# Side-chain requirements of a minibinder against a DUF600 family protein

The target, a DUF600 family protein from Gammaproteobacteria, has the sequence: MENSVENLYLTIAQSIVNSIDDDWSISIIRAELTEGSIEFQSEYIPTLSPEQPKYFDVPFEIFEAFEELHAVTSGTDNNWNRATFSLEPSGSFNIDFEWDQALADEIESLNNE

The starting design, a 63-residue minibinder, has the sequence: MIKIYEVDGNKIPLNLDKFKENPRVQIYSKKFGMVYNFERIEEEEDGKYKVKLLKPYPIKKKQ

The predicted pose of the binder on its target:
């Protein structure tokens, strides 16, 4: 588990680097999980124009990594439906997990019609 | 605010507040086997904006 999670973080980080054809100072992927789906918003801050964020498409391997990450990190008393992964070009990264109950309730309501 | 977009009979919930700071939302849906890409169409009236759906494509692993 611990080695597996570290490998997932490294996969996400490498895939971000491969997805950005630019010089950047920080990149961010925000993931929001619903039943059977992951919603992504991603951006990076260009080094030469830091006031103008740019955007990139999340490739399949990042989606797959987040799916696996959720599967190995969630439990009955420890779950999340939001994650924020940030990366610096040095390879330094941070990930924050969050459970948003209002989001969970709202999605459940929509699924039940 | 969440709005339901119907795409080829598939109901896709989308939180419009997410377009406030990032004009793109990408949804990988295993339920429908598809990737949905939404883009904000800039509207300056009262901060209200419309959303464009690009052509969806299947989720698949690159060889």
């Amino acid at each position: 588990m611990e080695n597996s999670v570290e490998n997932l973080y490294l996969t996400i980080a490498q895939s971000i680097v491969n997805s950005i054809d630019d010089d950047w100072s920080i990149s961010i992927i925000r993931a929001e999980l619903t039943e059977g789906s992951i919603e992504f918003q991603s951006e990076y801050i260009p080094t030469l124009s830091p006031e103008q964020p740019k955007y990139f498409d999340v490739p399949f391997e990042i989606f797959e990594a987040f799916e696996e990450l959720h599967a190995v990190t969630s439990g009955t008393d420890n779950n999340w439906n939001r994650a924020t992964f940030s990366l610096e070009p040095s390879g330094s990264f941070n990930i924050d997990f969050e459970w948003d109950q209002a989001l969970a309730d709202e999605i459940e309501s929509l699924n039940n019609e | 605010m969440i709005k339901i977009y119907e795409v080829d009979g598939n109901k896709i919930p989308l939180n419009l507040d997410k377009f406030k700071e990032n004009p793109r939302v990408q949804i990988y849906s295993k339920k429908f086997g598809m990737v949905y890409n939404f883009e904000r169409i800039e509207e300056e009236e009262d901060g209200k904006y419309k959303v464009k759906l690009l052509k969806p494509y299947p989720i698949k692993k690159k060889q």

The site centres on an exposed strand of the target. The binder's third strand runs alongside it, with Gln26 and Tyr28 pairing through their backbones with target Phe40 and Ile38. On one side lie the target's Tyr55, Asp57 and a helix bearing Phe60, Phe63 and Glu67. On the other lie its acidic Glu32 and Glu39 and a helix bearing Glu106 and Leu110.

All structures and effects on binding are computed rather than measured, and may be mistaken. Each variant is built on and compared with the incumbent, the best design so far.

## 1. R24L

The R24L variant ranks level with the starting design, which remains the incumbent. Arg24, on the binder's third strand, rests against target Tyr55 and forms a salt bridge with Asp57. Leucine gives up both, keeping only the backbone hydrogen bond to target Gln41. The exposed charge pair therefore seems to contribute little.

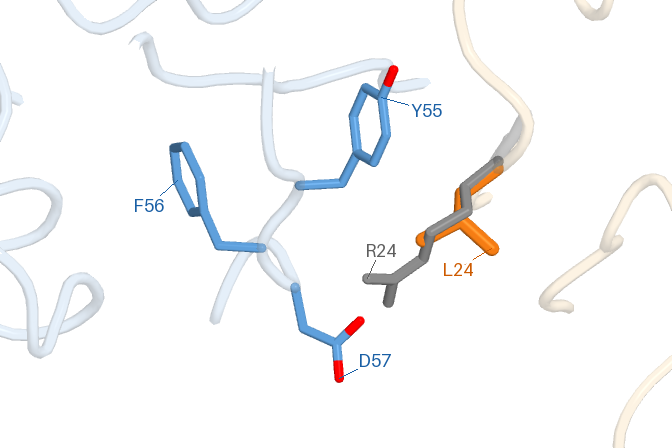
R24L beside target Tyr55, Phe56 and Asp57, with the old side chain in gray, the new one in orange and target residues in blue. These views use one predicted model apiece and draw its polar contacts as dashes; some don't hold up in repeat predictions, and the text doesn't count them.

## 2. P13R

P13R is expected to enhance affinity and becomes the incumbent. Pro13, on the binder's second strand, only grazes target Leu110. Arginine forms salt bridges with target Glu32, Glu39 and Glu106 and lies against Ile107 and Leu110, although binder Lys61 loses contact with target Phe60. A long cationic side chain plausibly suits this spot because its tip complements the clustered carboxylates while its aliphatic stem covers nonpolar surface.

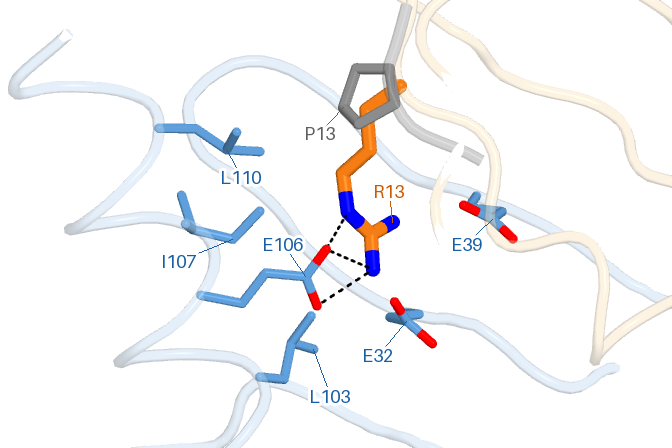
P13R among target Glu32, Glu39, Glu106, Ile107 and Leu110.

## 3. R13M/I27D/K62R

With R13M/I27D/K62R the design scores far below the incumbent and is discarded. No reliable binding mode emerges, so only the former contacts offer clues. Methionine cannot reproduce the salt bridges of Arg13, and aspartate puts a negative charge where Ile27 lay against target Glu39. Binder Lys62 merely brushed target Glu64. The first two swaps look unfavourable beside an acidic surface, but their effects cannot be separated.

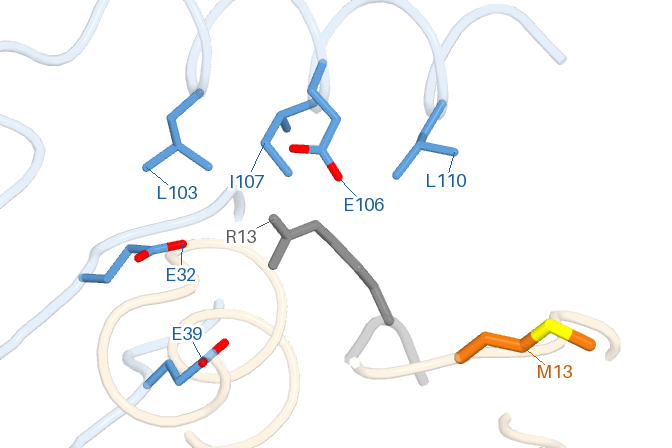
R13M near target Glu32, Glu39 and Glu106, with the variant laid onto the earlier design's pose.

## 4. K18M

Predicted affinity is essentially unchanged by K18M, and the swap is not kept. Lys18, in the binder's helix, pairs with target Glu32 but also approaches the like-charged Arg82. Methionine removes both interactions and lies against target Glu32, Glu39 and Gln41. Meanwhile, binder Arg13 loses its salt bridges, and Ile2 gains contacts with target Leu103, Glu106 and Leu110. These gains and losses may roughly cancel.

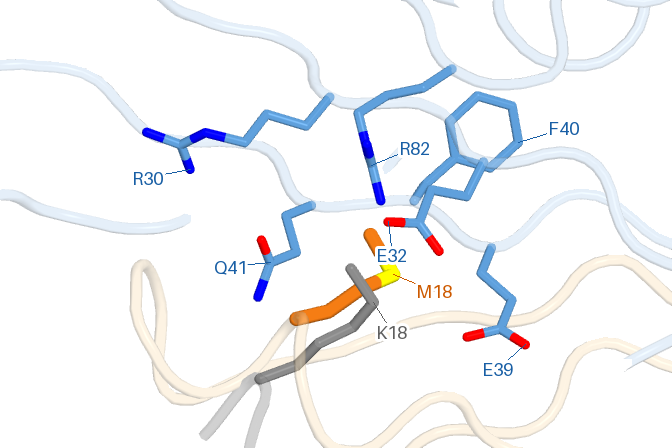
K18M with target Glu32, Glu39, Gln41 and Arg82.

## 5. I59S

I59S ranks lower, leaving the incumbent in place. Ile59, in a loop near the binder's C-terminus, nestles against target Phe60 and Phe63, whereas serine hardly reaches Phe60. Elsewhere, binder Arg24 leaves target Tyr55 and Glu21 gains a backbone hydrogen bond to it. The likely cost is lost hydrophobic contact, since a small polar group covers aromatic rings poorly.

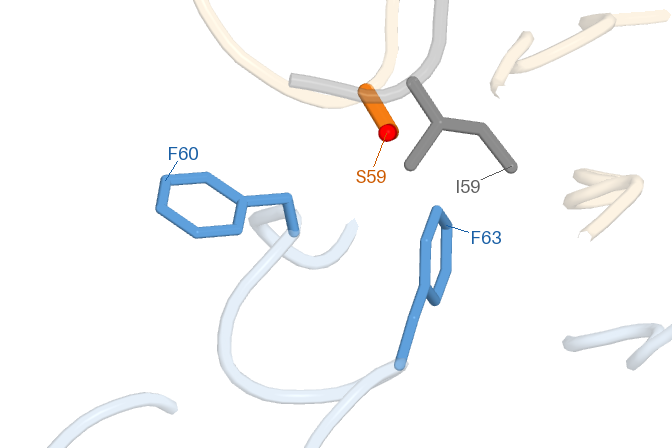
I59S next to target Phe60 and Phe63.

## 6. R24E/Q26M/Y28F

The combination R24E/Q26M/Y28F is expected to reduce affinity and is set aside. The binder's third strand keeps its backbone pairing, but its side chains fit differently. Glu24 loses target Tyr55 and brings a like charge near Asp57. Met26 lies against target Asp57 and Val58 without glutamine's hydrogen bond to the Val58 backbone. Phe28, lacking the tyrosine hydroxyl, loses the hydrogen bonds to the backbone of target Val58 and Phe60, and its ring no longer contacts Phe60. Binder Ser29 gains a hydrogen bond to target Ser37. Repulsion and lost polar anchoring could both contribute.

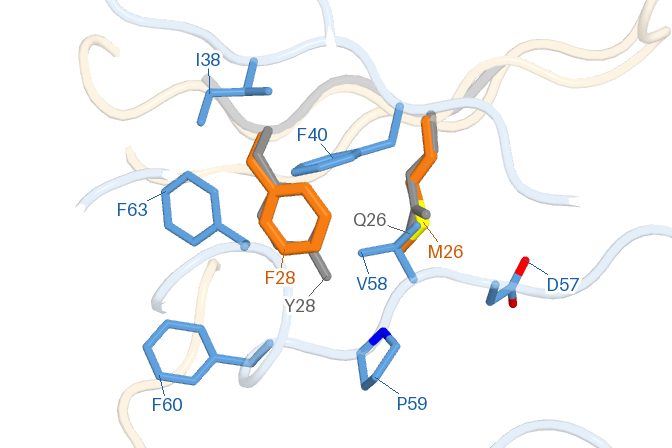
Y28F and Q26M with target Phe40, Asp57, Val58, Phe60 and Phe63.

## 7. R24W/K48L/K60R

R24W/K48L/K60R scores above the incumbent and replaces it, carrying Arg13 forward. Trp24 gives up the salt bridge to target Asp57 but retains contact with Tyr55 and the backbone bond to Gln41. Asp57 now hydrogen-bonds with binder Gln26. Binder position 48 has no persistent target contact as lysine or leucine, and position 60 only skims target Phe60 as lysine or arginine. A broad indole ring against tyrosine is an attractive explanation, but the gain belongs to the swaps as a group.

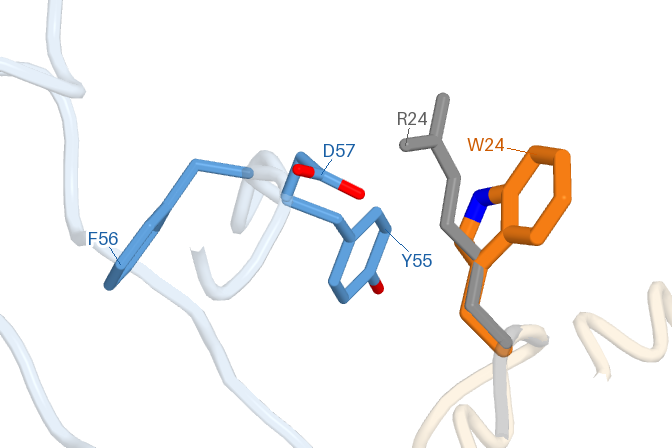
R24W beside target Tyr55, Phe56 and Asp57.

## 8. N22S

A reduction in affinity is predicted for N22S, so the incumbent stands. Asn22, in the loop before the binder's third strand, contacts target Gln41 and Tyr55, makes a backbone hydrogen bond to Gln41, and hydrogen-bonds to the Ser42 backbone. Serine retains only a glancing contact with Gln41. It is probably too short to replace the amide, and a new contact between binder Lys18 and target Glu39 does not compensate.

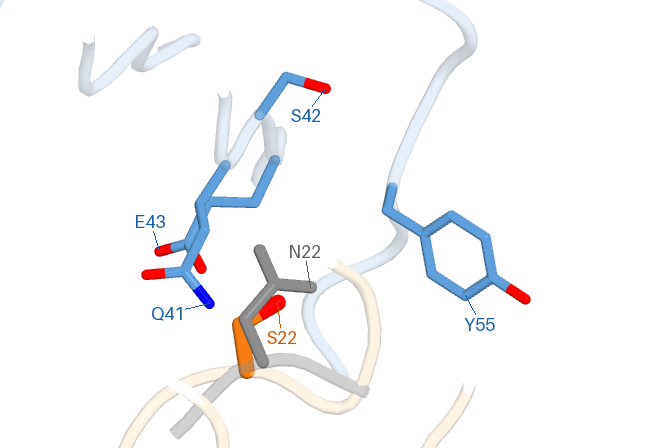
N22S with target Gln41, Ser42, Glu43 and Tyr55.

## 9. K18M

Applied to the incumbent containing Trp24, K18M ranks lower and is dropped. Methionine again exchanges the salt bridge with target Glu32 for nonpolar contact, now including Phe40, and binder Ile2 again engages the target helix. Binder Arg13 loses target Glu39 and Glu106, and Asn22 loses its bond to the Ser42 backbone. That last loss is absent from variant 4 and may explain the different outcome, although the contacts do not settle it.

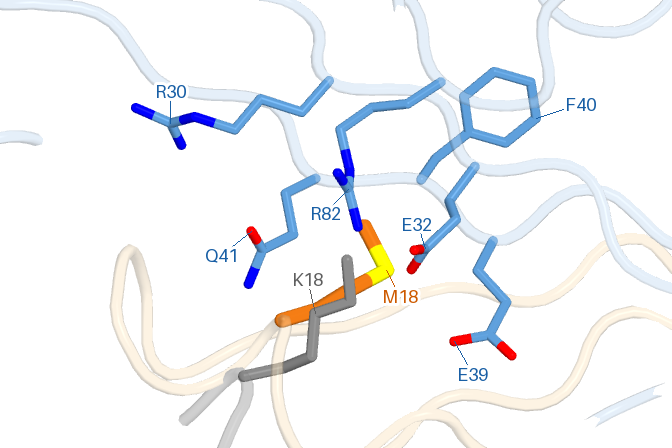
K18M with target Glu32, Glu39, Phe40, Gln41 and Arg82.

## 10. R60G

R60G scores about the same as the incumbent and is not adopted. Binder residue 60 sits in a loop at the edge of target Phe60, making marginal contact as either arginine or glycine. Its side chain appears dispensable, which argues against K60R as the source of the gain in variant 7.

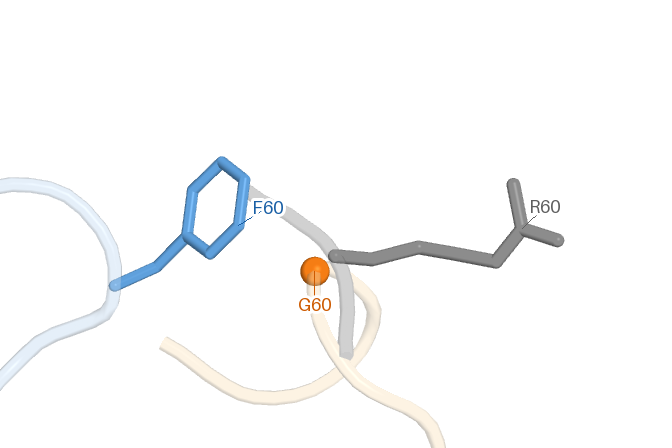
R60G near target Phe60.

## 11. L14I/N22S/W24R

Far below the incumbent ranks L14I/N22S/W24R, which is rejected. Ile14, on the binder's second strand, just reaches target Glu39, where leucine had no lasting contact. Ser22 still touches target Gln41 but loses Tyr55 and asparagine's hydrogen bonds. Arg24 restores the salt bridge to target Asp57 while losing the backbone bond to Gln41. Binder Arg13, Pro23 and Val25 also lose target Glu106, Tyr55 and Gln41, respectively. N22S is unfavourable alone, and the accompanying swaps may loosen this region further.

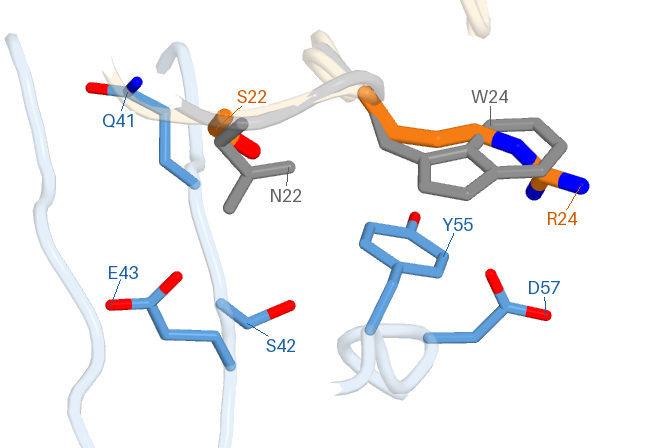
W24R and N22S with target Gln41, Ser42, Tyr55 and Asp57.

## 12. R13I/K31Y/K61R

R13I/K31Y/K61R is expected to reduce affinity sharply, and the incumbent is retained. Ile13 still contacts target Leu110 but cannot form salt bridges with Glu32, Glu39 or Glu106. The loop swaps alter little: binder position 31 still skims target Gly36, and position 61 still rests on Phe60. Losing the charge at position 13 is the likeliest cause, though it is not isolated here.

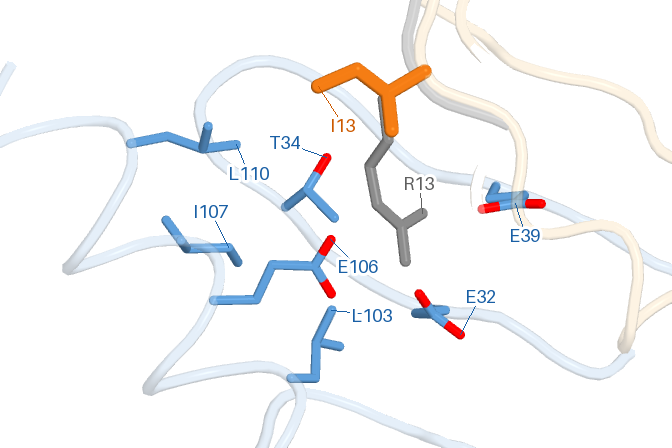
R13I among target Glu32, Glu39, Glu106 and Leu110.

## 13. I59K

The I59K variant ranks much lower and goes no further. Lysine abandons the isoleucine's close fit against target Phe60 and Phe63, only grazing Phe60. Binder Arg13 also loses target Glu106 and Trp24 its backbone bond to Gln41, while Ser29 gains a bond to Ser37. Together with I59S, this suggests that the aromatic patch needs a hydrophobic partner, for which a long, charged chain is no substitute.

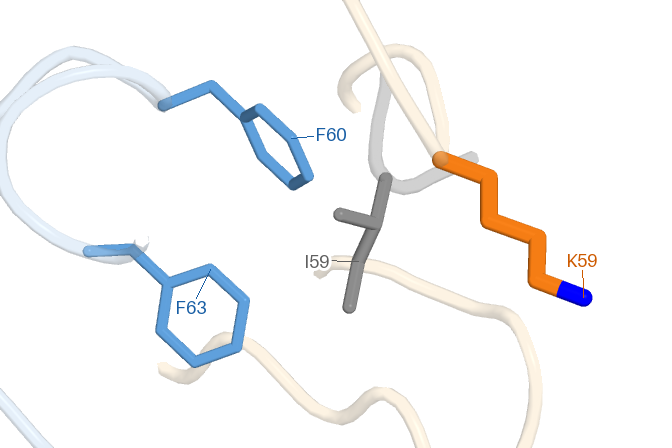
I59K next to target Phe60 and Phe63.

## 14. Q26K

Q26K leaves the ranking much as it was, and glutamine stays. Lysine converts the hydrogen bond with target Asp57 into a salt bridge and preserves the bonds to the Phe40 and Val58 backbones, but loses close packing with Val58. Binder Ser29 gains a bond to target Ser37. As at position 24, pairing a charge with Asp57 brings no evident benefit, perhaps because water competes for it.

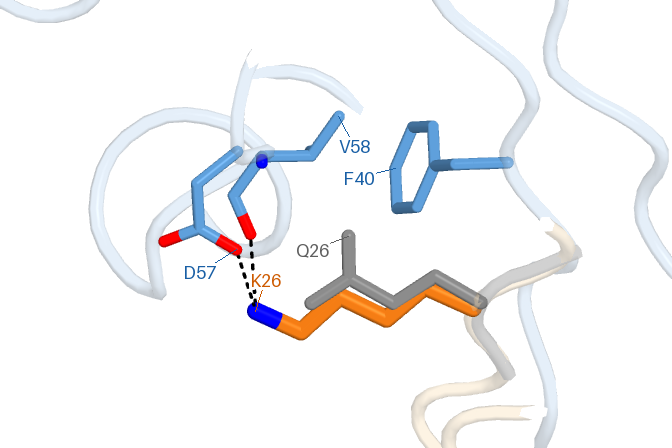
Q26K with target Phe40, Asp57 and Val58.

## 15. Q26M

Q26M scores on a par with the incumbent, which is kept. Methionine loses the side-chain hydrogen bonds to target Asp57 and Val58, yet still lies against Val58 and pairs through its backbone with Phe40. That pairing, common to glutamine, lysine and methionine, may be this position's main contribution. The result also points towards R24E or Y28F in variant 6, although the background differs.

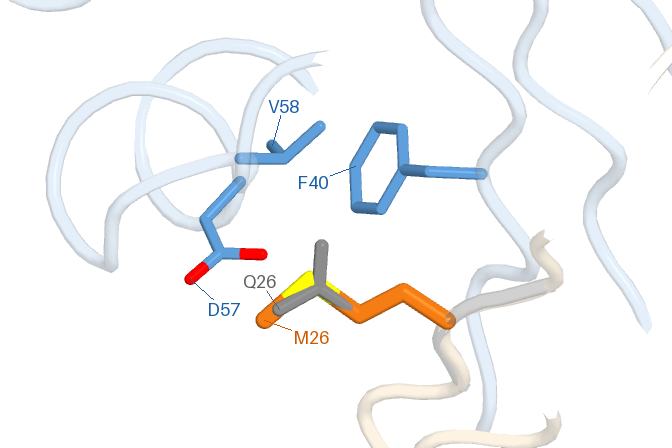
Q26M with target Phe40, Asp57 and Val58.

## 16. R13P/K18F/W24R

A large drop in affinity is expected from R13P/K18F/W24R, which is not carried forward. Pro13 forfeits arginine's salt bridges and its contact with target Leu110, only brushing Glu39. Phe18 spreads over target Glu32, Glu39, Phe40 and Gln41 but forms no salt bridge. Arg24 contacts target Tyr55 without pairing with Asp57. Binder Gln26 also loses contacts, while Ile2 and Asn15 gain hydrogen bonds. Removing both positive charges beside the target's glutamates plausibly contributes, but no single swap can be blamed.

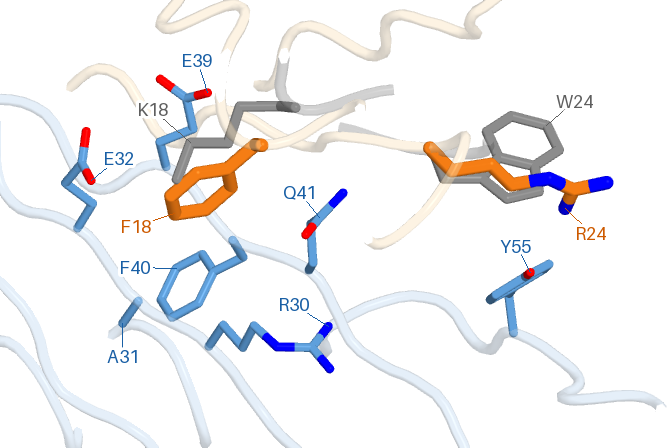
K18F and W24R with target Glu32, Glu39, Phe40, Gln41 and Tyr55.

## What the predictions favor

The best design is variant 7, which carries P13R/R24W/K48L/K60R, ranks higher than the start and has a confidently predicted interface. Its sequence is: MIKIYEVDGNKIRLNLDKFKENPWVQIYSKKFGMVYNFERIEEEEDGLYKVKLLKPYPIRKKQ

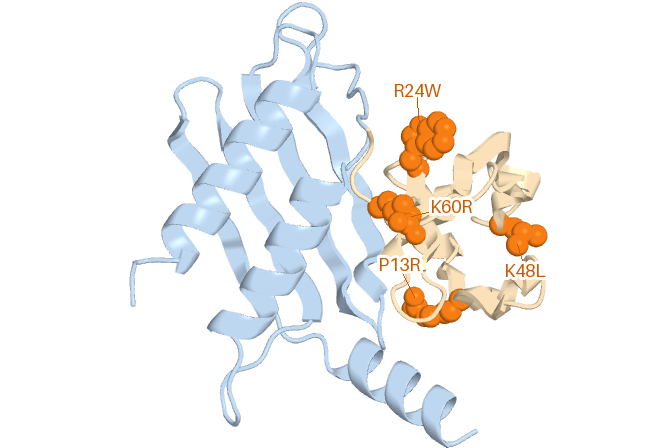
The final complex, with the target in pale blue, the binder in pale orange and side chains that differ from the start as orange spheres.

The predictions favor a binder that pairs with the target's exposed strand and complements the surfaces on either side. Binder position 13 calls for arginine facing target Glu32, Glu39 and Glu106, with Lys18 best retained nearby. Position 59 needs a hydrophobic side chain such as isoleucine against target Phe60 and Phe63, and position 22 prefers asparagine's amide beside target Gln41 and Ser42. Tryptophan at 24, against target Tyr55, and tyrosine at 28, bonding to the target backbone, are supported only by combined swaps. Positions 26 and 60 tolerate the replacements tried.

The changes to avoid are polar or charged residues at 59, serine at 22 and loss of the positive charge at 13. Acidic side chains facing target Glu39 or Asp57 are also suspect, while a salt bridge to Asp57 offers little predicted return.